Student: The target is a DUF503 domain-containing protein from Bacillota: MIIGICRIEIFLPNSQSLKEKRRVLKSLIQKLRQKFNISIAEIENQDKWQKTTLAIVCVSSSSRFVNKVIEQILNEIEKFNDGHVINYDIEII

The starting nanobody, numbered sequentially along its chain, is: QVQLQESGGGLVQPGGSLRLSCAASGRILEILMSSWFRQAPGKEREFVAVALRRGGSTFYADSVQGRFTVSRDDAKNTVYLQMNSLKPEDTAVYYCAIDVPRDDGGSEEYWGQGTQVTVSA

This is the structural model for those sequences.
């Protein structure tokens, strides 16, 4: 059993309020859930307009598959016009 | 452990230019993101500009797009804001912020004390 844990910090350039941030995050999270079999939530920076920290968990029998999914998620976030990755960390258990 | 010092503010006439500097000192492995904010009297602090290390991307508030440019000198751990075509509306205290890495994939945010920019005839 392989568990991938990814912590991703994201800059939200077009957000000018917490309400706008929540709308942008809802859109991003929904898009990621539709493409990937993951658990995902905001875990830090809830009070910031232009910054968020997401936690993502993925499970598989293959570490190659877990790494591929996480890389695809990072690429998807970078394609998302309203979000850009500041930093991330990956742990595979 | 990180200290930021802004400089380069002052009094300038409309249409003039200023270059702000933000020098970082202390234990800095890298700067993940550098940001500029400003606060006019009686108003909330507002976003001005940001430079991201990842991808080399920059973003600007609509009110400064095309007039302001961020840049950085990693050898000196210094971030710059070039402000051109200044307007009275740009009058504010300008703050620099940087984000440096934490061990857990997040970042730690540090702020300077600010530098005054005044644009008046």
């Amino acid at each position: 059993m392989i568990i991938g844990i990814c912590r991703i910090e994201i800059f939200l350039p077009n957000s000018q309020s917490l309400k706008e941030k929540r709308r942008v995050l809802k859109s991003l999270i929904q898009k990621l859930r539709q493409k990937f079999n993951i658990s995902i939530a905001e875990i830090e920076n809830q009070d910031k307009w232009q910054k968020t920290t997401l936690a993502i968990v993925c499970v598989s029998s293959s570490s190659r598959f877990v790494n591929k999914v996480i890389e695809q998620i990072l690429n998807e976030i970078e394609k998302f016009n309203d979000g850009h990755v500041i930093n991330y960390d990956i742990e595979i258990i | 452990q990180v200290q930021l010092q802004e400089s380069g503010g002052g009094l300038v006439q409309p249409g003039g230019s200023l270059r702000l500097s933000c020098a970082a000192s202390g234990r800095i492995l890298e700067i993940l993101m550098s940001s500029w904010f400003r606060q006019a009297p009686g108003k909330e602090r507002e976003f001005v500009a940001v430079a991201l290390r990842r991808g080399g991307s920059t973003f600007y508030a609509d009110s400064v797009q095309g007039r302001f440019t961020v840049s950085r000198d990693d050898a000196k751990n210094t971030v710059y804001l070039q402000m051109n075509s200044l307007k009275p509306e740009d009058t504010a205290v300008y703050y620099c912020a940087i984000d440096v890495p934490r061990d857990d994939g997040g970042s730690e945010e540090y702020w300077g004390q600010g530098t005054q920019v005044t644009v008046s005839a």

Tutor: Every structure and binding outcome here comes from prediction, not measurement.

Student: Is complex formation favoured or disfavoured by D99→P + G105→A?

Tutor: Strongly disfavoured, in the prediction. In the binder's CDR3, D99 forms a salt bridge with target K51, and the backbone of G105 hydrogen-bonds to target N87. The variant has no reliable docked arrangement. Losing the charge or restricting the loop could be responsible, so we keep the starting design.

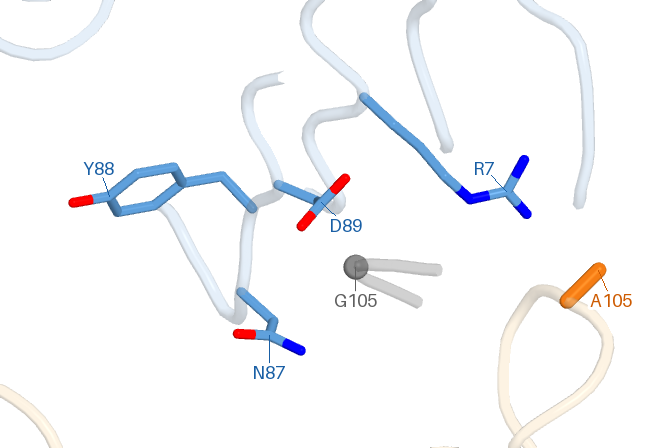
G105→A, overlaid on the earlier design's pose near target R7, N87, Y88 and D89, with old side chains gray, new ones orange and target residues blue. Here and below, any dashes link polar atoms that lie close in one sampled model; the text follows the consensus of the predictions, so the two can differ.

Student: Does L52→I + S57→K + D104→R raise, lower or preserve binding?

Tutor: It raises predicted binding, making this the best design so far. In CDR2, I52 keeps leucine's contact with target F11 but loses target H84, which K57 now grazes. In CDR3, R104 gives up aspartate's salt bridge and backbone hydrogen bond to target R7, and lies against that like charge. These contacts do not explain the gain.

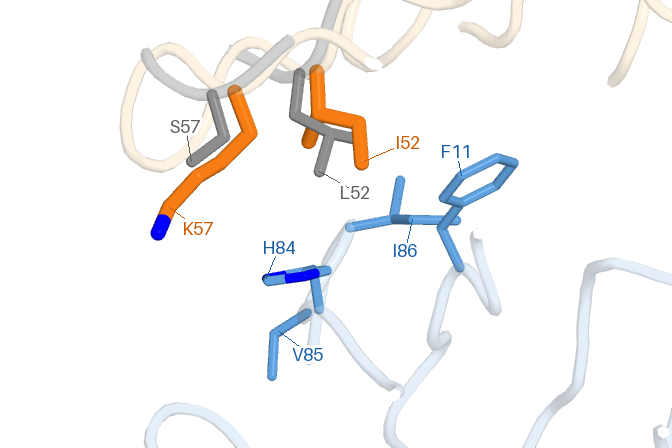
L52→I and S57→K beside target F11, H84, V85 and I86.

Student: Consider reversing one of those, with K57→S. What happens to binding?

Tutor: Predicted binding is preserved. Either residue only brushes target H84, so the earlier gain probably comes from the other changes. K57 stays.

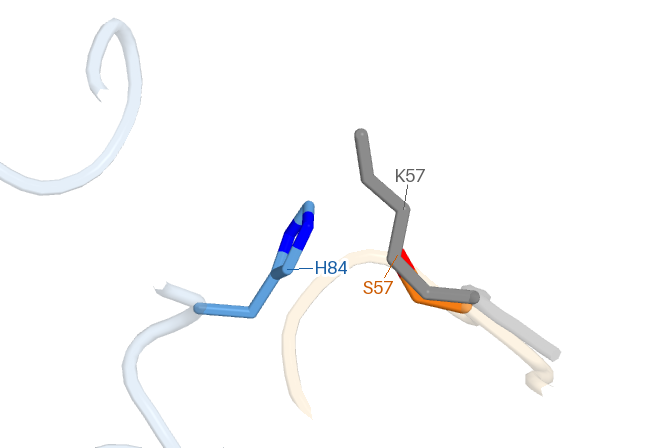
K57→S beside target H84.

Student: Would you rate I28→V + S34→A + V100→I as positive, negative or null for affinity?

Tutor: Null, most likely, going by the prediction. These CDR1 and CDR3 positions make no lasting contact with the target before or after, and the changes are not kept.

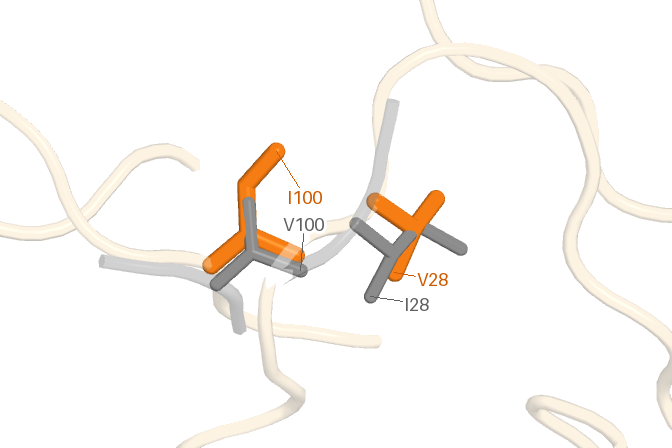
I28→V and V100→I, with no target residue near enough to draw.

Student: Would one expect D99→H + R104→Y + G105→N to bind less well than the best design so far?

Tutor: Yes, weaker binding is expected. H99 offers target K51 a hydrogen bond in place of a salt bridge, and binder S107 loses its own bond to that lysine. Y104 leaves target R7, while N105 rests on target D89 instead of bonding to N87. Any of these losses could contribute, and we drop the set.

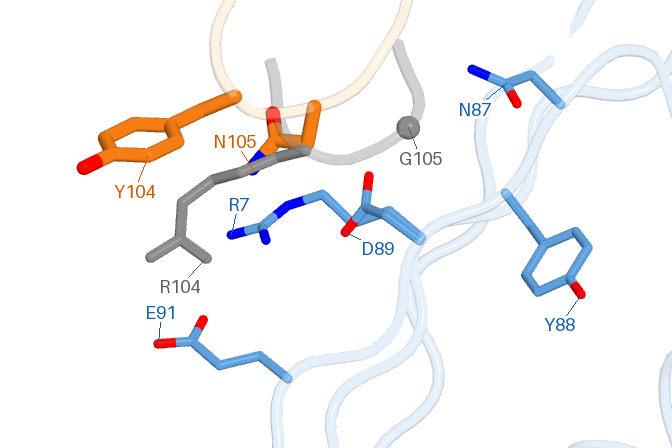
G105→N and R104→Y near target R7, N87, Y88, D89 and E91.

Student: What does R54→K + D99→N + S107→D do to the interaction?

Tutor: It loosens the modelled interaction greatly, so it is set aside. In CDR2, K54 still touches target V85 but lacks arginine's salt bridge to E78. Neutral N99 hardly reaches target K51. D107 pairs with that lysine instead, but presses a negative charge against target E9. Binder M33 also loses target F11.

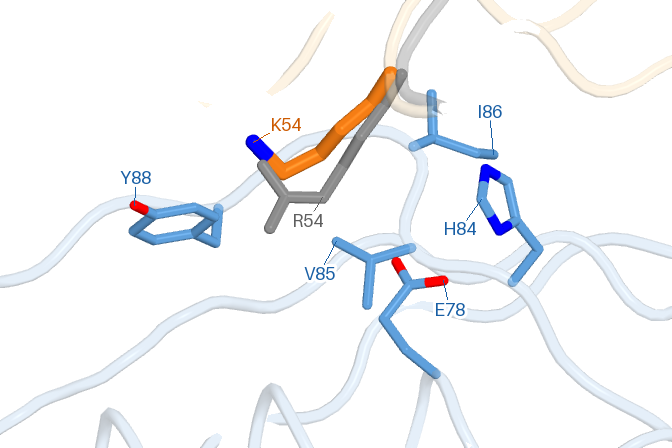
R54→K near target E78, H84, V85, I86 and Y88.

Student: Is complex formation favoured or disfavoured by S107→P?

Tutor: Disfavoured, as modelled, so it is not adopted. Serine hydrogen-bonds to target E9 and K51, whereas proline just rests on E9. Binder E109 gains a salt bridge to target K51, but binder R102 loses its bridge to E44. Proline's rigid ring and missing backbone NH may suit this stretch of CDR3 poorly.

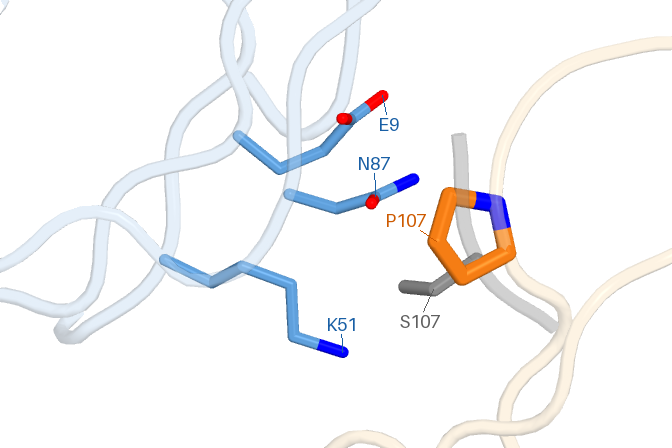
S107→P near target E9, K51 and N87.

Student: Does S107→M raise, lower or preserve binding?

Tutor: It raises predicted binding, and becomes the best design so far. Methionine also gives up serine's hydrogen bonds, so those are evidently dispensable. Its long, flexible side chain lies against target E9 and I86. Binder I52 and R54 now reach I86 too, and binder E109 pairs with target K51. Better burial of the hydrophobic I86 is a plausible cause.

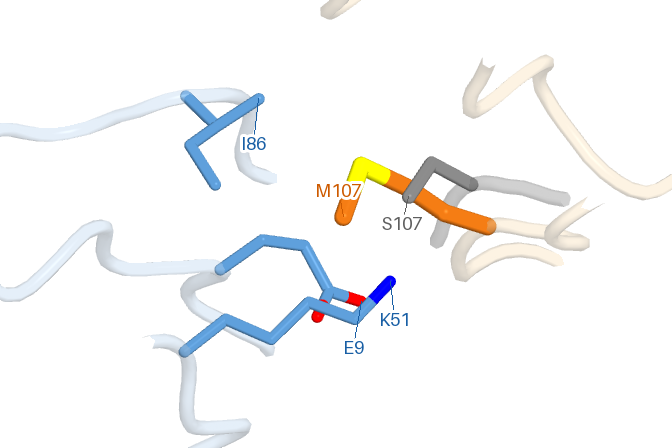
S107→M near target E9, K51 and I86.

Student: Consider V50→L. What happens to binding?

Tutor: Predicted binding falls sharply, and valine stays. This CDR2 position touches target F11 either way, but with leucine the binder's framework residue F47 loses both F11 and target Q50. The longer side chain probably crowds an already snug cluster.

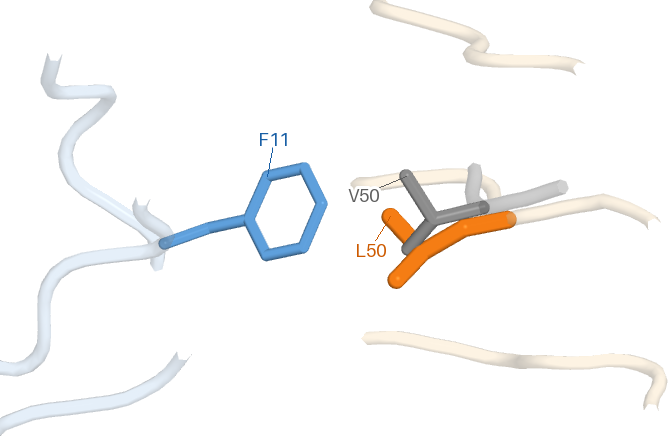
V50→L beside target F11.

Student: Is G105→R + M107→F positive, negative or null for affinity?

Tutor: Negative, most likely, on the prediction. Where glycine only skims target R7 and D89, R105 lies on D89 and forms a salt bridge with E91, though close to the positive R7. F107 spreads over target R7, E9, T53, N87 and Y88 but leaves I86, as does binder R54. Binder D99 also ends up near the negative target E9. The added contacts apparently fail to compensate, so neither change is kept.

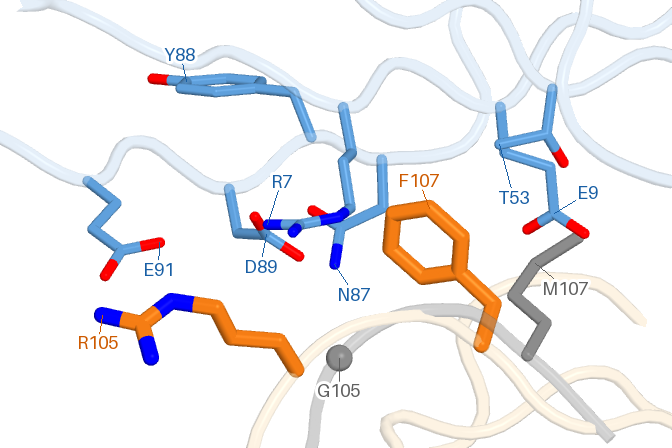
M107→F and G105→R near target R7, E9, T53, N87, Y88, D89 and E91.

Student: Would one expect D99→T + M107→P to bind less well than the best design so far?

Tutor: Yes, far weaker binding is expected, with no dependable pose to inspect. The changes remove the charge that pairs with target K51 and the side chain covering target E9 and I86. Proline has already fared poorly at 107, so we cannot single out threonine. Both are discarded.

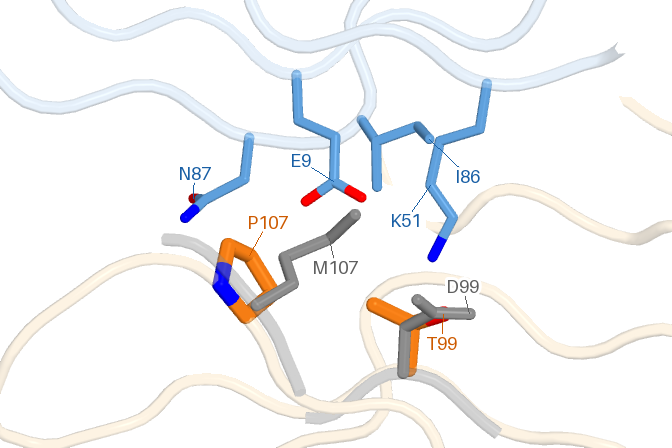
M107→P and D99→T near target E9, K51, I86 and N87.

Student: What does F59→W do to the interaction?

Tutor: Nothing notable; the modelled interaction holds. Both aromatic residues at this CDR2 position sit against target F11, P13 and H84. The larger ring seems to fit without adding anything, so F59 stays.

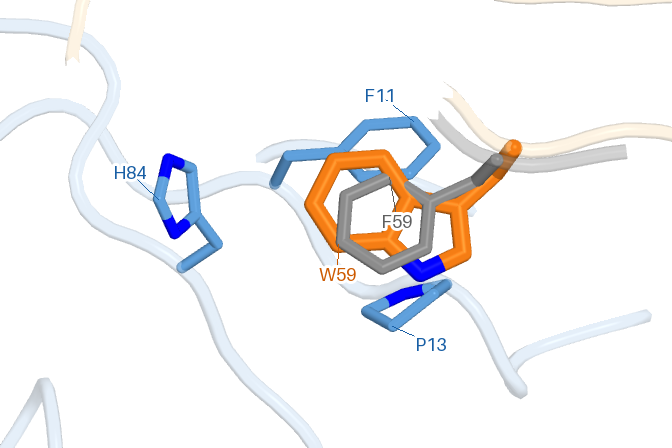
F59→W beside target F11, P13 and H84.

Student: Is complex formation favoured or disfavoured by M33→D + R54→H + F59→M?

Tutor: Heavily disfavoured, with no trustworthy pose predicted. CDR1's M33 normally covers target F11 and I86, a greasy surface ill suited to aspartate. Histidine is shorter and mostly uncharged, so it probably cannot replace R54's bridge to target E78, and M59 removes a ring from beside target F11. The blame cannot be divided, and none is kept.

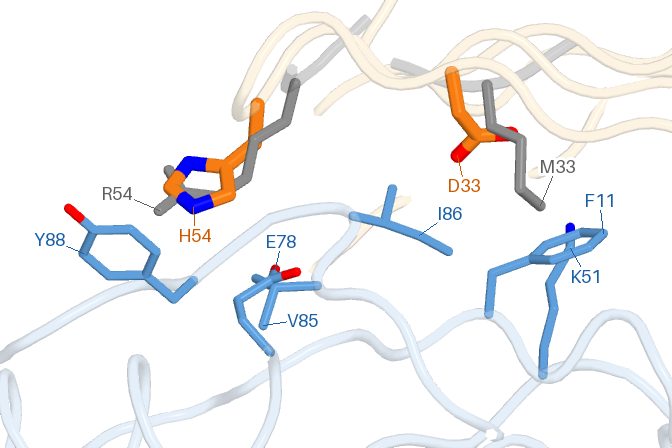
R54→H and M33→D near target F11, K51, E78, V85, I86 and Y88.

Student: Does V50→T + G106→L raise, lower or preserve binding?

Tutor: It raises predicted binding, giving a new best design so far. Threonine has much the same shape as valine and keeps the contact with target F11. In CDR3, L106 trades glycine's backbone hydrogen bond to target D89 for packing against R7. Binder R104 gains a salt bridge to D89 and also lies against R7, while binder R102 moves away from that like charge. The rearranged loop may explain the gain, but neither change is seen alone.

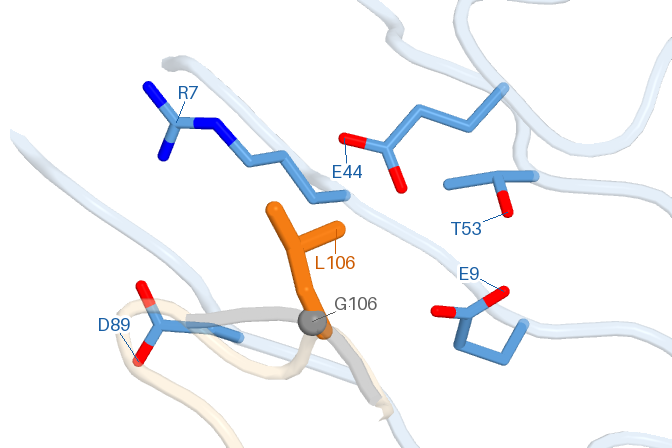
G106→L near target R7, E9, E44, T53 and D89.

Student: Consider S34→A + I52→L + R53→K. What happens to binding?

Tutor: It is predicted to be preserved. Binder positions 34 and 53 have no stable target contact either way. L52 keeps target F11, and although it and binder R54 both lose I86, there is little apparent cost. The best design so far stands.

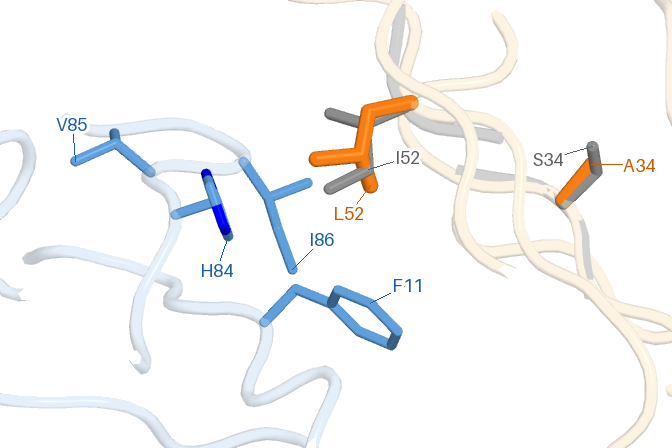
I52→L and S34→A, with target F11, H84, V85 and I86.

Student: How would you rate F59→I + R104→T + L106→D for affinity?

Tutor: Strongly negative, by the prediction. I59 keeps target P13 and H84 but loses F11. T104 abandons arginine's salt bridges to target D89 and E91, and D106 swaps packing on target R7 for a position near the like-charged E44. Binder F47, R54 and K57 lose contacts too. With damage so widespread, no single cause stands out, and we drop the set.

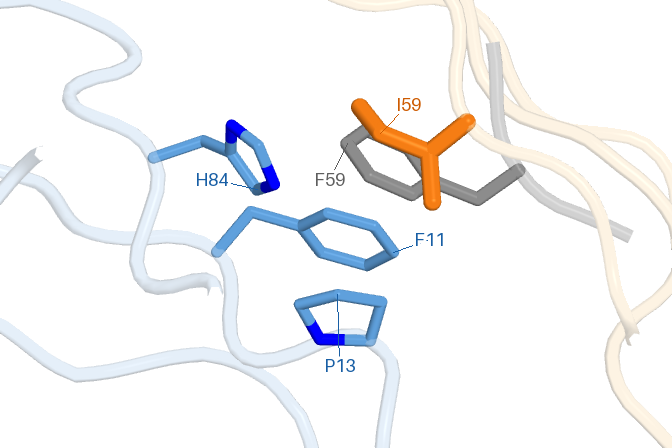
F59→I beside target F11, P13 and H84.

Student: Would one expect S34→A alone to bind less well than the best design so far?

Tutor: No, comparable binding is expected. Neither residue at this CDR1 position engages the target in a sustained way, and serine stays.

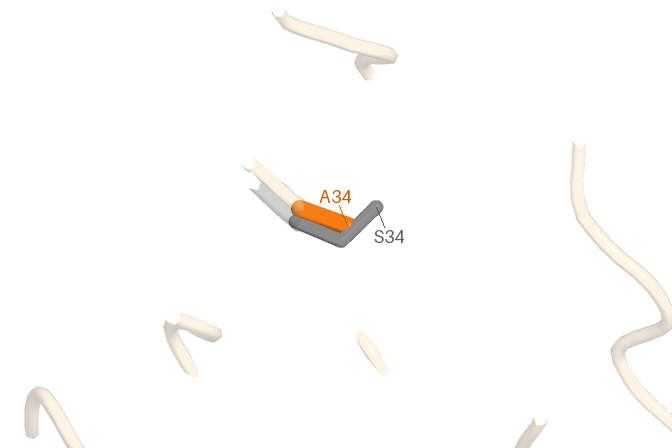
S34→A, with no target residue near enough to draw.

Student: What does R104→E do to the interaction?

Tutor: It loosens the modelled interaction, so arginine stays. Glutamate gains a salt bridge with target R7 but forfeits those with D89 and E91, and binder R54 slips off target I86. Reaching the acidic pair seems to be worth more than matching the charge of R7.

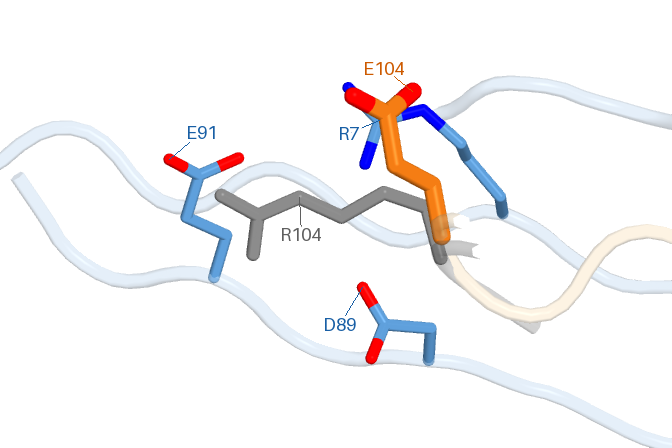
R104→E near target R7, D89 and E91.

Student: Is complex formation favoured or disfavoured by D103→R?

Tutor: Neither; predicted formation is about the same. Although it adjoins R104 in CDR3, this position makes no persistent target contact with either charge. D103 stays.

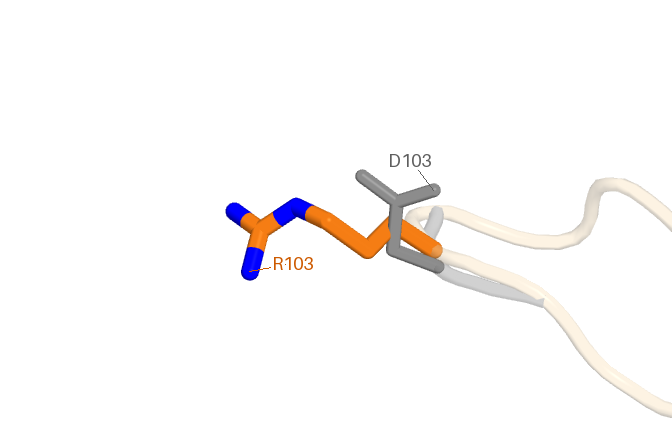
D103→R, with no target residue near enough to draw.

Student: Which design is best overall?

Tutor: The one carrying V50→T + L52→I + S57→K + D104→R + G106→L + S107→M. It is predicted to bind far better than the starting nanobody, with a confidently modelled interface.

Its sequence is: QVQLQESGGGLVQPGGSLRLSCAASGRILEILMSSWFRQAPGKEREFVATAIRRGGKTFYADSVQGRFTVSRDDAKNTVYLQMNSLKPEDTAVYYCAIDVPRDRGLMEEYWGQGTQVTVSA

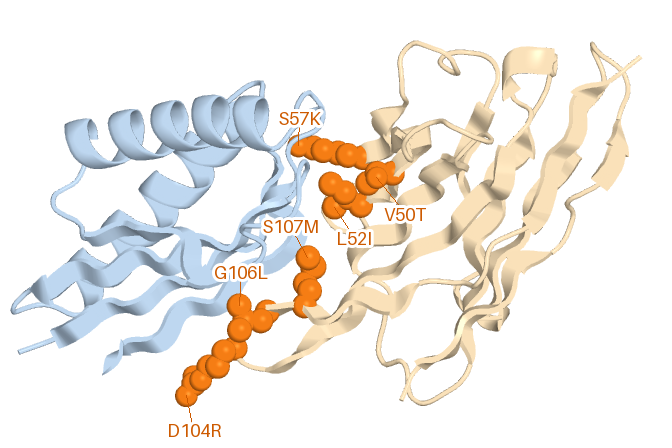
The whole final complex, with the target pale blue, the binder pale orange and side chains that differ from the start as orange spheres.

Student: So what does this target want from a binder?

Tutor: The predictions favour a close-fitting, largely hydrophobic cover over target F11 and I86, supplied by binder M33, F47, T50, I52, F59 and M107. Position 50 seems to need a small, branched side chain such as valine or threonine. Position 59 accepts phenylalanine or tryptophan, and flexible methionine does better at 107 than serine or proline.

Around that patch, they favour matched charges: binder R54 with target E78, D99 with K51, R102 with E44, E109 with K48 and K51, and R104 with D89 and E91. Binder L106 lies against target R7, and G105 bonds through its backbone to target N87. Every design replacing D99 or G105 fares worse, though always with other changes present. The changes tried at binder positions 28, 34, 53, 57, 100 and 103 appear to matter little.

The predictions argue against leucine at 50, proline at 107 and glutamate at 104. Less certainly, they discourage removing the salt bridges at 54 and 99, or placing aspartate against the hydrophobic patch or beside target E9 and E44.